Side-chain swaps in a nanobody against an AbiEii/AbiGii family toxin

The target is a nucleotidyl transferase of the AbiEii/AbiGii toxin family, from Actinomycetes.

Target sequence: MEIGPVVHLDDVAGGKVEALFTRAEVRDLIDVDALLNAGRFTRERLLDLASSRDLGFDHAVFAQMLSALELYPDDEFLAYGLSERDVHRLRSRFYDWQSELSDK

Starting nanobody, numbered sequentially along the chain: QVQLQESGGGLVQAGGSLRLSCAASGYTYSIGAMGWYRQAPGKEREFVAAITGSGVIKYADSVKGRFTISRDNAKNTVYLQMNSLKPEDTAVYYCAAIRRFGGTPDYWGQGTQVTVSS

All structures and binding outcomes here were computed, and none was measured in an assay.

1. The first design made two swaps in the binder's CDR2, T52S and K58Q. T52 had hydrogen-bonded to target S67 and rested against L71, while K58 lay along target L71 and Y72 and formed a salt bridge with E76. The calculation strongly disfavored the pair, so the starting nanobody remained the current lead. No reliable binding mode emerged. Serine lacks threonine's methyl group and glutamine lacks lysine's charge, and either loss may have mattered.

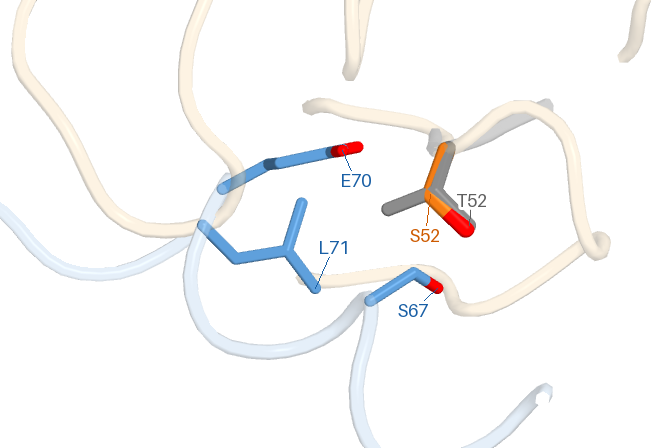
T52S overlaid on the starting pose near target S67, E70 and L71, with the old side chain gray, the new one orange and target residues blue. The close-ups each come from a single predicted structure, whose polar contacts are dashed; the text follows the consensus of the predictions, so the two can differ.

2. I98V and G103L changed CDR3, where I98 had grazed target E70 and G103 had brushed L69, E70, Y72, P73 and R91. The result was a large predicted loss, with the nanobody's placement left uncertain. A glycine so near the target may leave no room for leucine, although the shortening at position 98 could also have contributed.

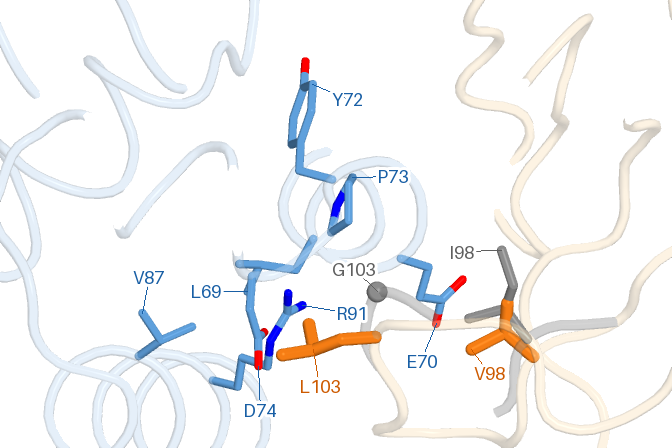
G103L and I98V overlaid on the starting pose, near target L69, E70, Y72, P73 and R91.

3. Next came A33Y in CDR1 and R100F in CDR3. A33 had sat against target E70 and hydrogen-bonded to it through the backbone, whereas R100 only skimmed E70, Y95 and Q98. This design ranked far lower and could not be placed with confidence. Tyrosine may have been too bulky for alanine's space, and phenylalanine removed a positive charge near the acidic E70.

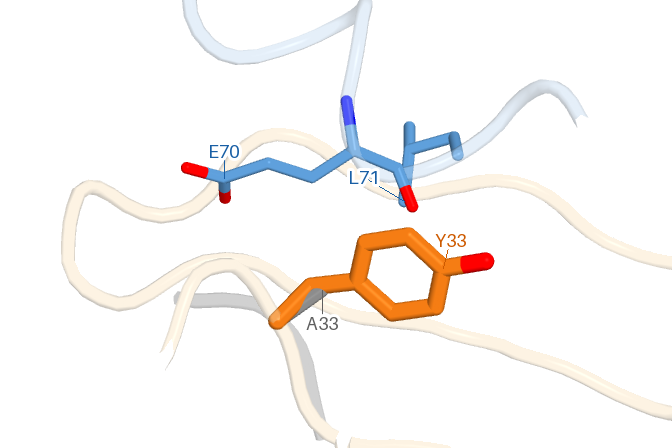
A33Y overlaid on the starting pose, beside target E70 and L71.

4. V56W and K58V were combined in CDR2. V56 had occupied a nonpolar patch formed by target M65, A68 and L71, and K58 had reached L71, Y72 and E76. Together the swaps were predicted to be highly damaging, leaving no dependable model of the complex. Tryptophan might not fit that patch, and valine at 58 could neither reach as far as lysine nor pair with an acid.

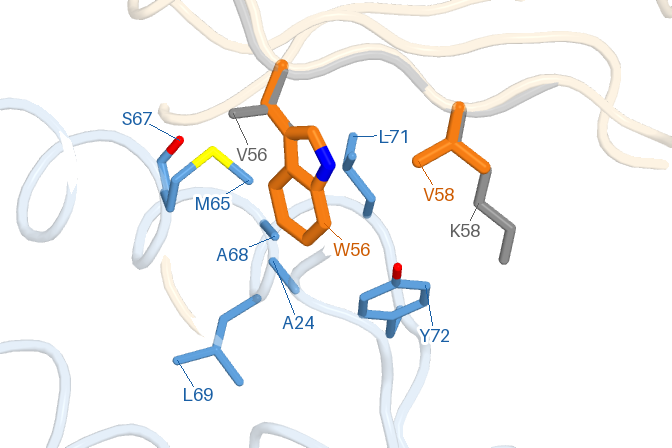
V56W and K58V overlaid on the starting pose, near target M65, A68, L71 and Y72.

5. T52I and S54H replaced two CDR2 hydroxyl groups. Both had hydrogen-bonded to target S67, and S54 had also bonded to the backbone of target Q64. The design ranked lower than the current lead and was dropped. The nanobody shifted: I52 met target M65, A68 and L71, while H54 bonded to the backbone of target F21 and touched T22, V61 and M65. Binder A50 and I98 gained contact with target L71 and E70, respectively, but binder A33 lost E70 and V56 lost A68. The new contacts apparently did not repay the loss of the original hydrogen bonds.

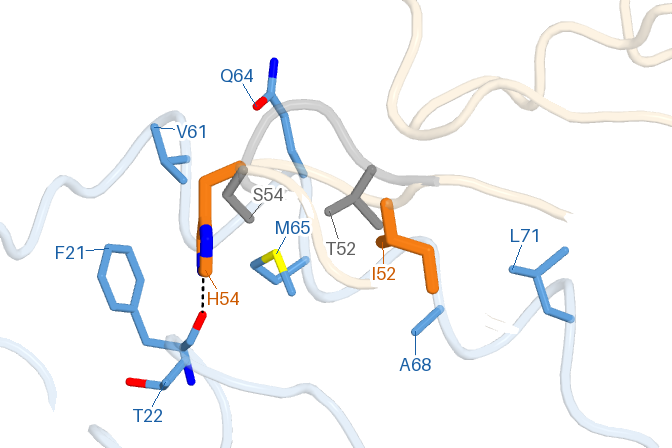
S54H and T52I, with the old binder overlaid on the new pose, near target F21, T22, V61, M65, A68 and L71.

6. A50V was paired with T52S in CDR2. A50 had lain just within reach of target L71, and T52 had engaged S67 and L71. A large predicted loss followed, with no clear binding mode. Both designs containing T52S had now fared badly, suggesting a role for threonine's methyl group, though neither tested that swap alone.

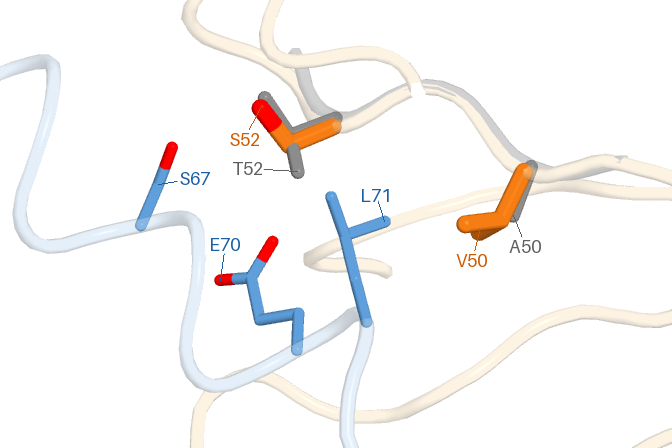
T52S and A50V overlaid on the starting pose, near target S67, E70 and L71.

7. This design introduced V56Y in CDR2 and F101M in CDR3. V56 had covered target M65, A68 and L71. F101 had nestled among target L66, L69, F94, Y95 and Q98, its backbone hydrogen-bonded to E70 and R91. The calculation favored the pair, and it became the current lead. Y56 kept valine's partners and added target Q64, while M101 lay against target R91, S92 and Y95 without the former hydrogen bonds. Binder A50 settled onto target L71 and binder T104 onto P73. Binder S54 now bonded to Q64 through its own backbone, and binder A33 lost E70. Wider coverage by the tyrosine ring is a plausible explanation, but the credit cannot be divided between the swaps.

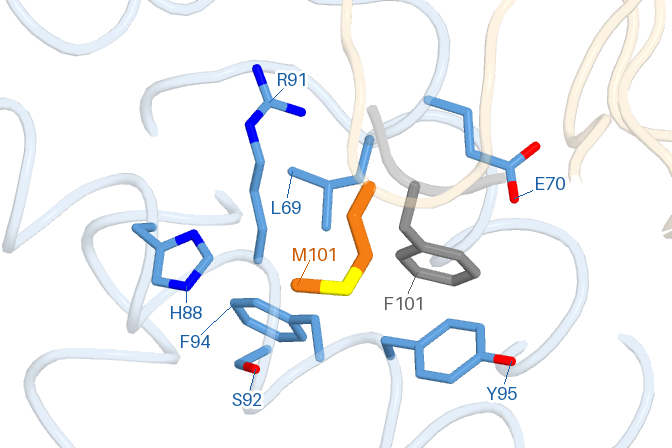
F101M among target L69, E70, R91, S92, F94 and Y95.

8. G32R in CDR1 came with R100K in CDR3. G32 had made only glancing contact with target E70, and R100 by now leaned on target Y95. The swaps were predicted to stabilize the complex, and both were carried forward in a new lead. R32 lay against E70 and formed a salt bridge with it. K100 had no lasting target contact, and binder M101 lost touch with target S92. The new charge pair was the likeliest source of the gain, though it was not isolated.

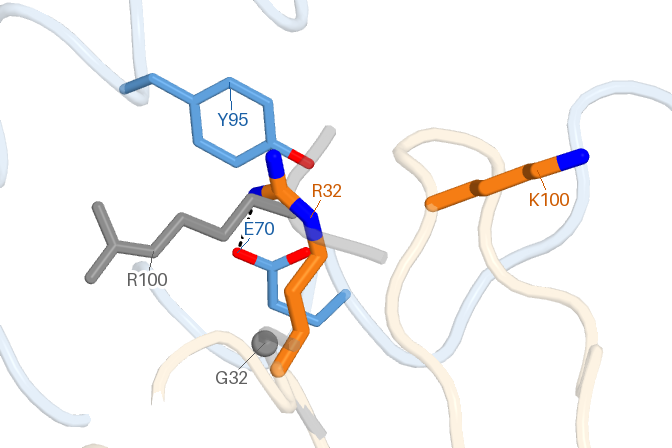
G32R and R100K, with target E70 and Y95.

9. Y56L was combined with M101F, a return to the starting residue. Y56 had spanned target Q64, M65, A68 and L71, while M101 touched R91. The design ranked far below the current lead, and its position on the target was unresolved. Since the starting nanobody had accommodated F101, suspicion fell on the loss of the tyrosine ring, although phenylalanine might have suited the altered interface less well.

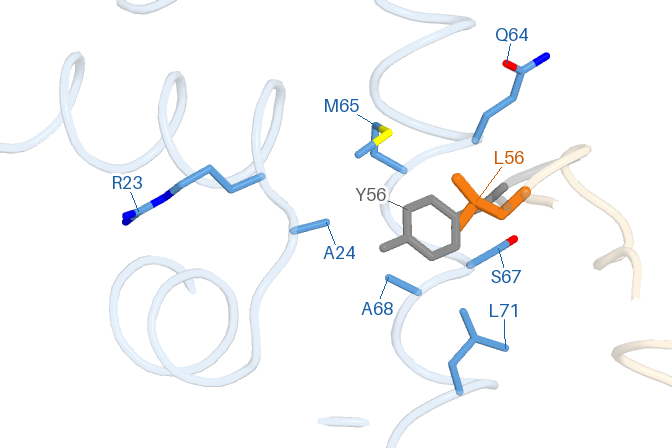
Y56L near target A24, Q64, M65, A68 and L71.

10. A50Y and Y56W enlarged two CDR2 residues. A50 had rested on target L71, at the edge of the patch covered by Y56. The calculation heavily disfavored this combination and gave no trustworthy arrangement. Two larger rings may have crowded the same surface. Tryptophan at 56 had again appeared in a poorly ranked design, and again alongside another swap.

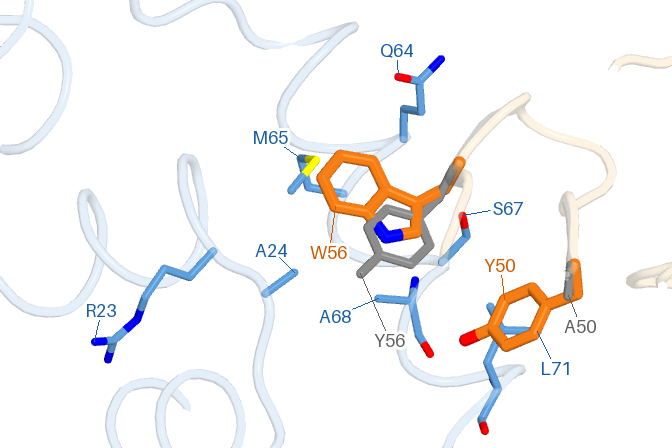
Y56W and A50Y overlaid on the lead's pose, near target M65, A68 and L71.

11. S54K in CDR2 was joined by G102P in CDR3. S54 had held target Q64 through a backbone hydrogen bond and also bonded to target Q98. G102 had lightly touched target Y72, P73, D74 and R91. The result was a predicted gain, making this design the current lead. K54 kept the backbone bond to Q64 and lay along S67 and Q98. P102 fitted against target E70 and R91, and binder G103 gained a backbone-to-backbone hydrogen bond with E70. Meanwhile, binder M101 left R91 and binder T104 left P73. Proline restricts backbone motion and may have held CDR3 in a suitable shape, though lysine's longer reach could also have helped.

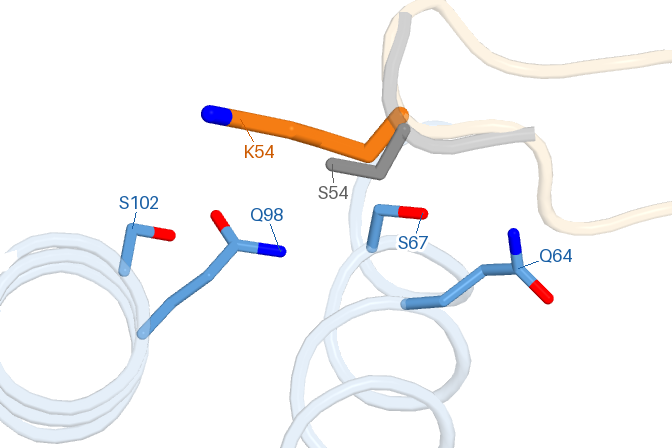
S54K beside target Q64, S67, Q98 and S102.

12. R32F and I98R removed an arginine from CDR1 and placed one in CDR3. R32 had formed the salt bridge to target E70, while I98 only brushed E70 and L71. The swaps were predicted to destabilize the complex severely, and no convincing binding mode remained. Phenylalanine cannot pair with a carboxylate, and arginine at 98 apparently did not take over that job.

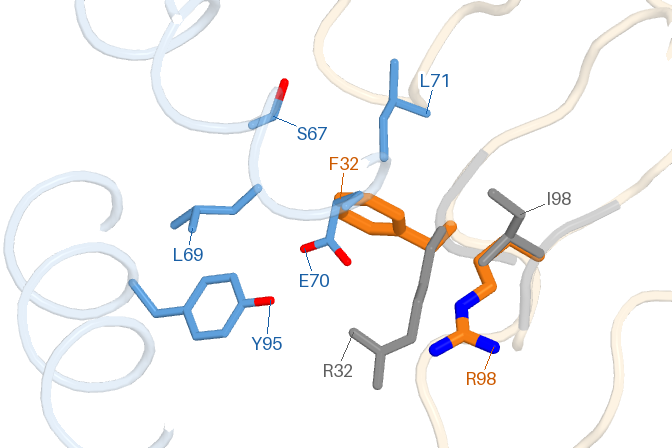
R32F and I98R overlaid on the lead's pose, near target E70, L71 and Y95.

13. R32K was tested with G55S in CDR2. R32 had paired with target E70, and G55 had sat at the fringe of target Q64 and S67. This design ranked much lower, with an uncertain placement. Lysine kept the charge, so lost contacts do not readily explain the result. Arginine's longer, forked side chain may have been needed, or the loop may have relied on a backbone shape that glycine adopts more easily than serine.

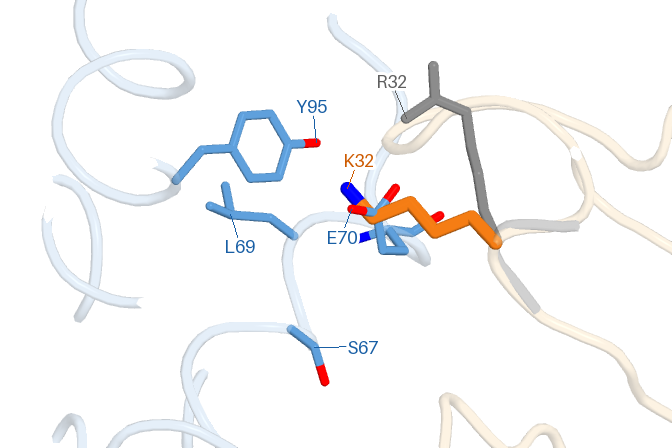
R32K overlaid on the lead's pose, near target S67, L69, E70 and Y95.

14. R32G and Y56V restored two starting residues. R32 had engaged target E70, and Y56 by then covered target A24, M65, A68 and L71. The predicted loss was large, and the nanobody found no well-defined position. Although glycine and valine had worked in the starting model, the remodelled interface seemed to depend on the salt bridge, the ring or both.

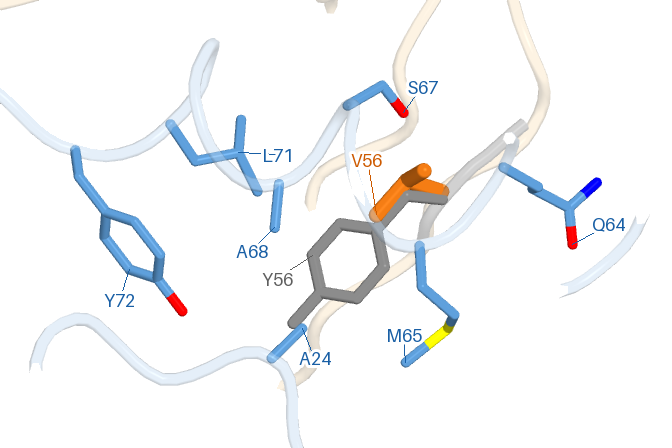
Y56V overlaid on the lead's pose, near target A24, M65, A68 and L71.

15. A50W and Y56V shifted bulk within CDR2, where A50 had touched target L71 and Y56 had covered that residue and the adjoining patch. The pair was strongly disfavored by the calculation, which yielded no reliable complex. A ring at 50 apparently could not replace the one at 56, and may itself have collided with L71.

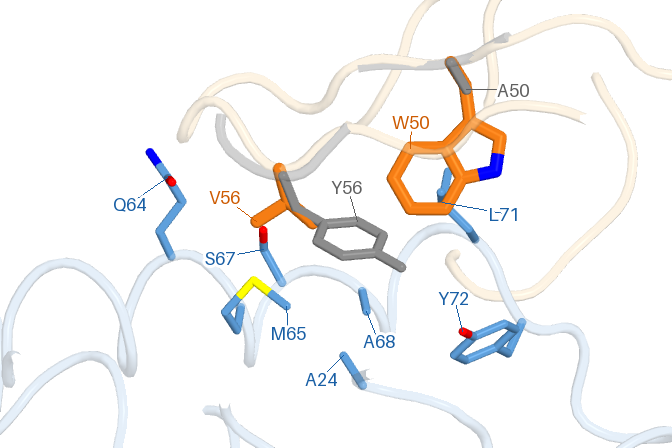
Y56V and A50W overlaid on the lead's pose, near target A24, M65, A68 and L71.

16. R32E and A50E introduced two acids, replacing the binder's salt-bridge partner for target E70 and a small contact with target L71. They were predicted to be very damaging, and the binding mode was left undetermined. E32 would probably repel E70, while E50 would press a charge against a nonpolar side chain.

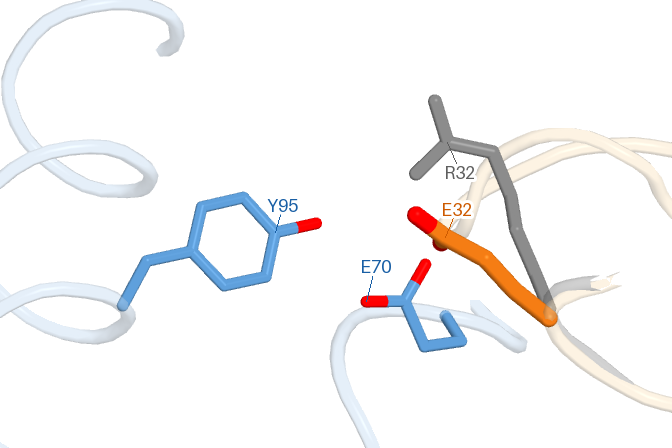
R32E overlaid on the lead's pose, near target E70 and Y95.

The best design overall was design 11, which carried G32R, S54K, V56Y, R100K, F101M and G102P. It ranked far higher than the starting nanobody, and its interface was predicted with confidence.

Final sequence: QVQLQESGGGLVQAGGSLRLSCAASGYTYSIRAMGWYRQAPGKEREFVAAITGKGYIKYADSVKGRFTISRDNAKNTVYLQMNSLKPEDTAVYYCAAIRKMPGTPDYWGQGTQVTVSS

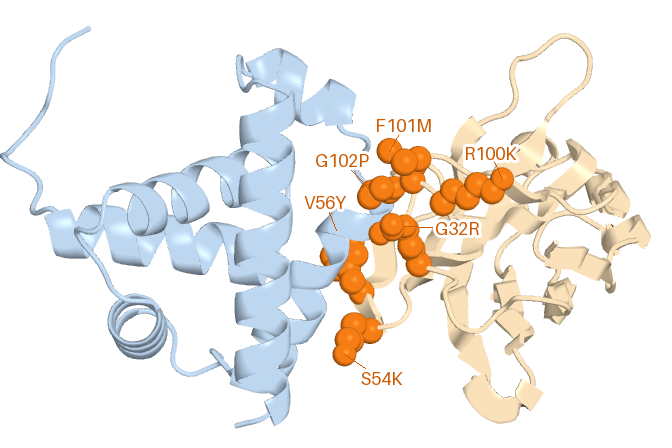
The whole final complex, with the target pale blue, the binder pale orange and side chains that differ from the start shown as orange spheres.

The predictions favor a binder that engages target E70 from several sides and covers the neighboring nonpolar patch. At E70, they favor arginine at binder position 32 for a salt bridge, proline at 102 against E70 and R91, and glycine at 103 for a close backbone hydrogen bond. Over target A24, M65, A68 and L71, they favor tyrosine at 56, with a small alanine at 50 and lysine at 58 also contacting L71. Threonine at 52 supplies both a hydrogen bond to target S67 and contact with L71, and lysine at 54 reaches S67 and Q98 while its backbone holds Q64. Binder K100 and M101 made no steady contacts in the final model, so their value is unclear.

The predictions argue against replacing R32, even with lysine, enlarging A33, A50 or G103, changing T52 or K58, and exchanging Y56 for an aliphatic residue or tryptophan. Because every design carried two swaps, these preferences are inferred from pairs, and are best supported where they recurred, at binder positions 32, 50, 52 and 56.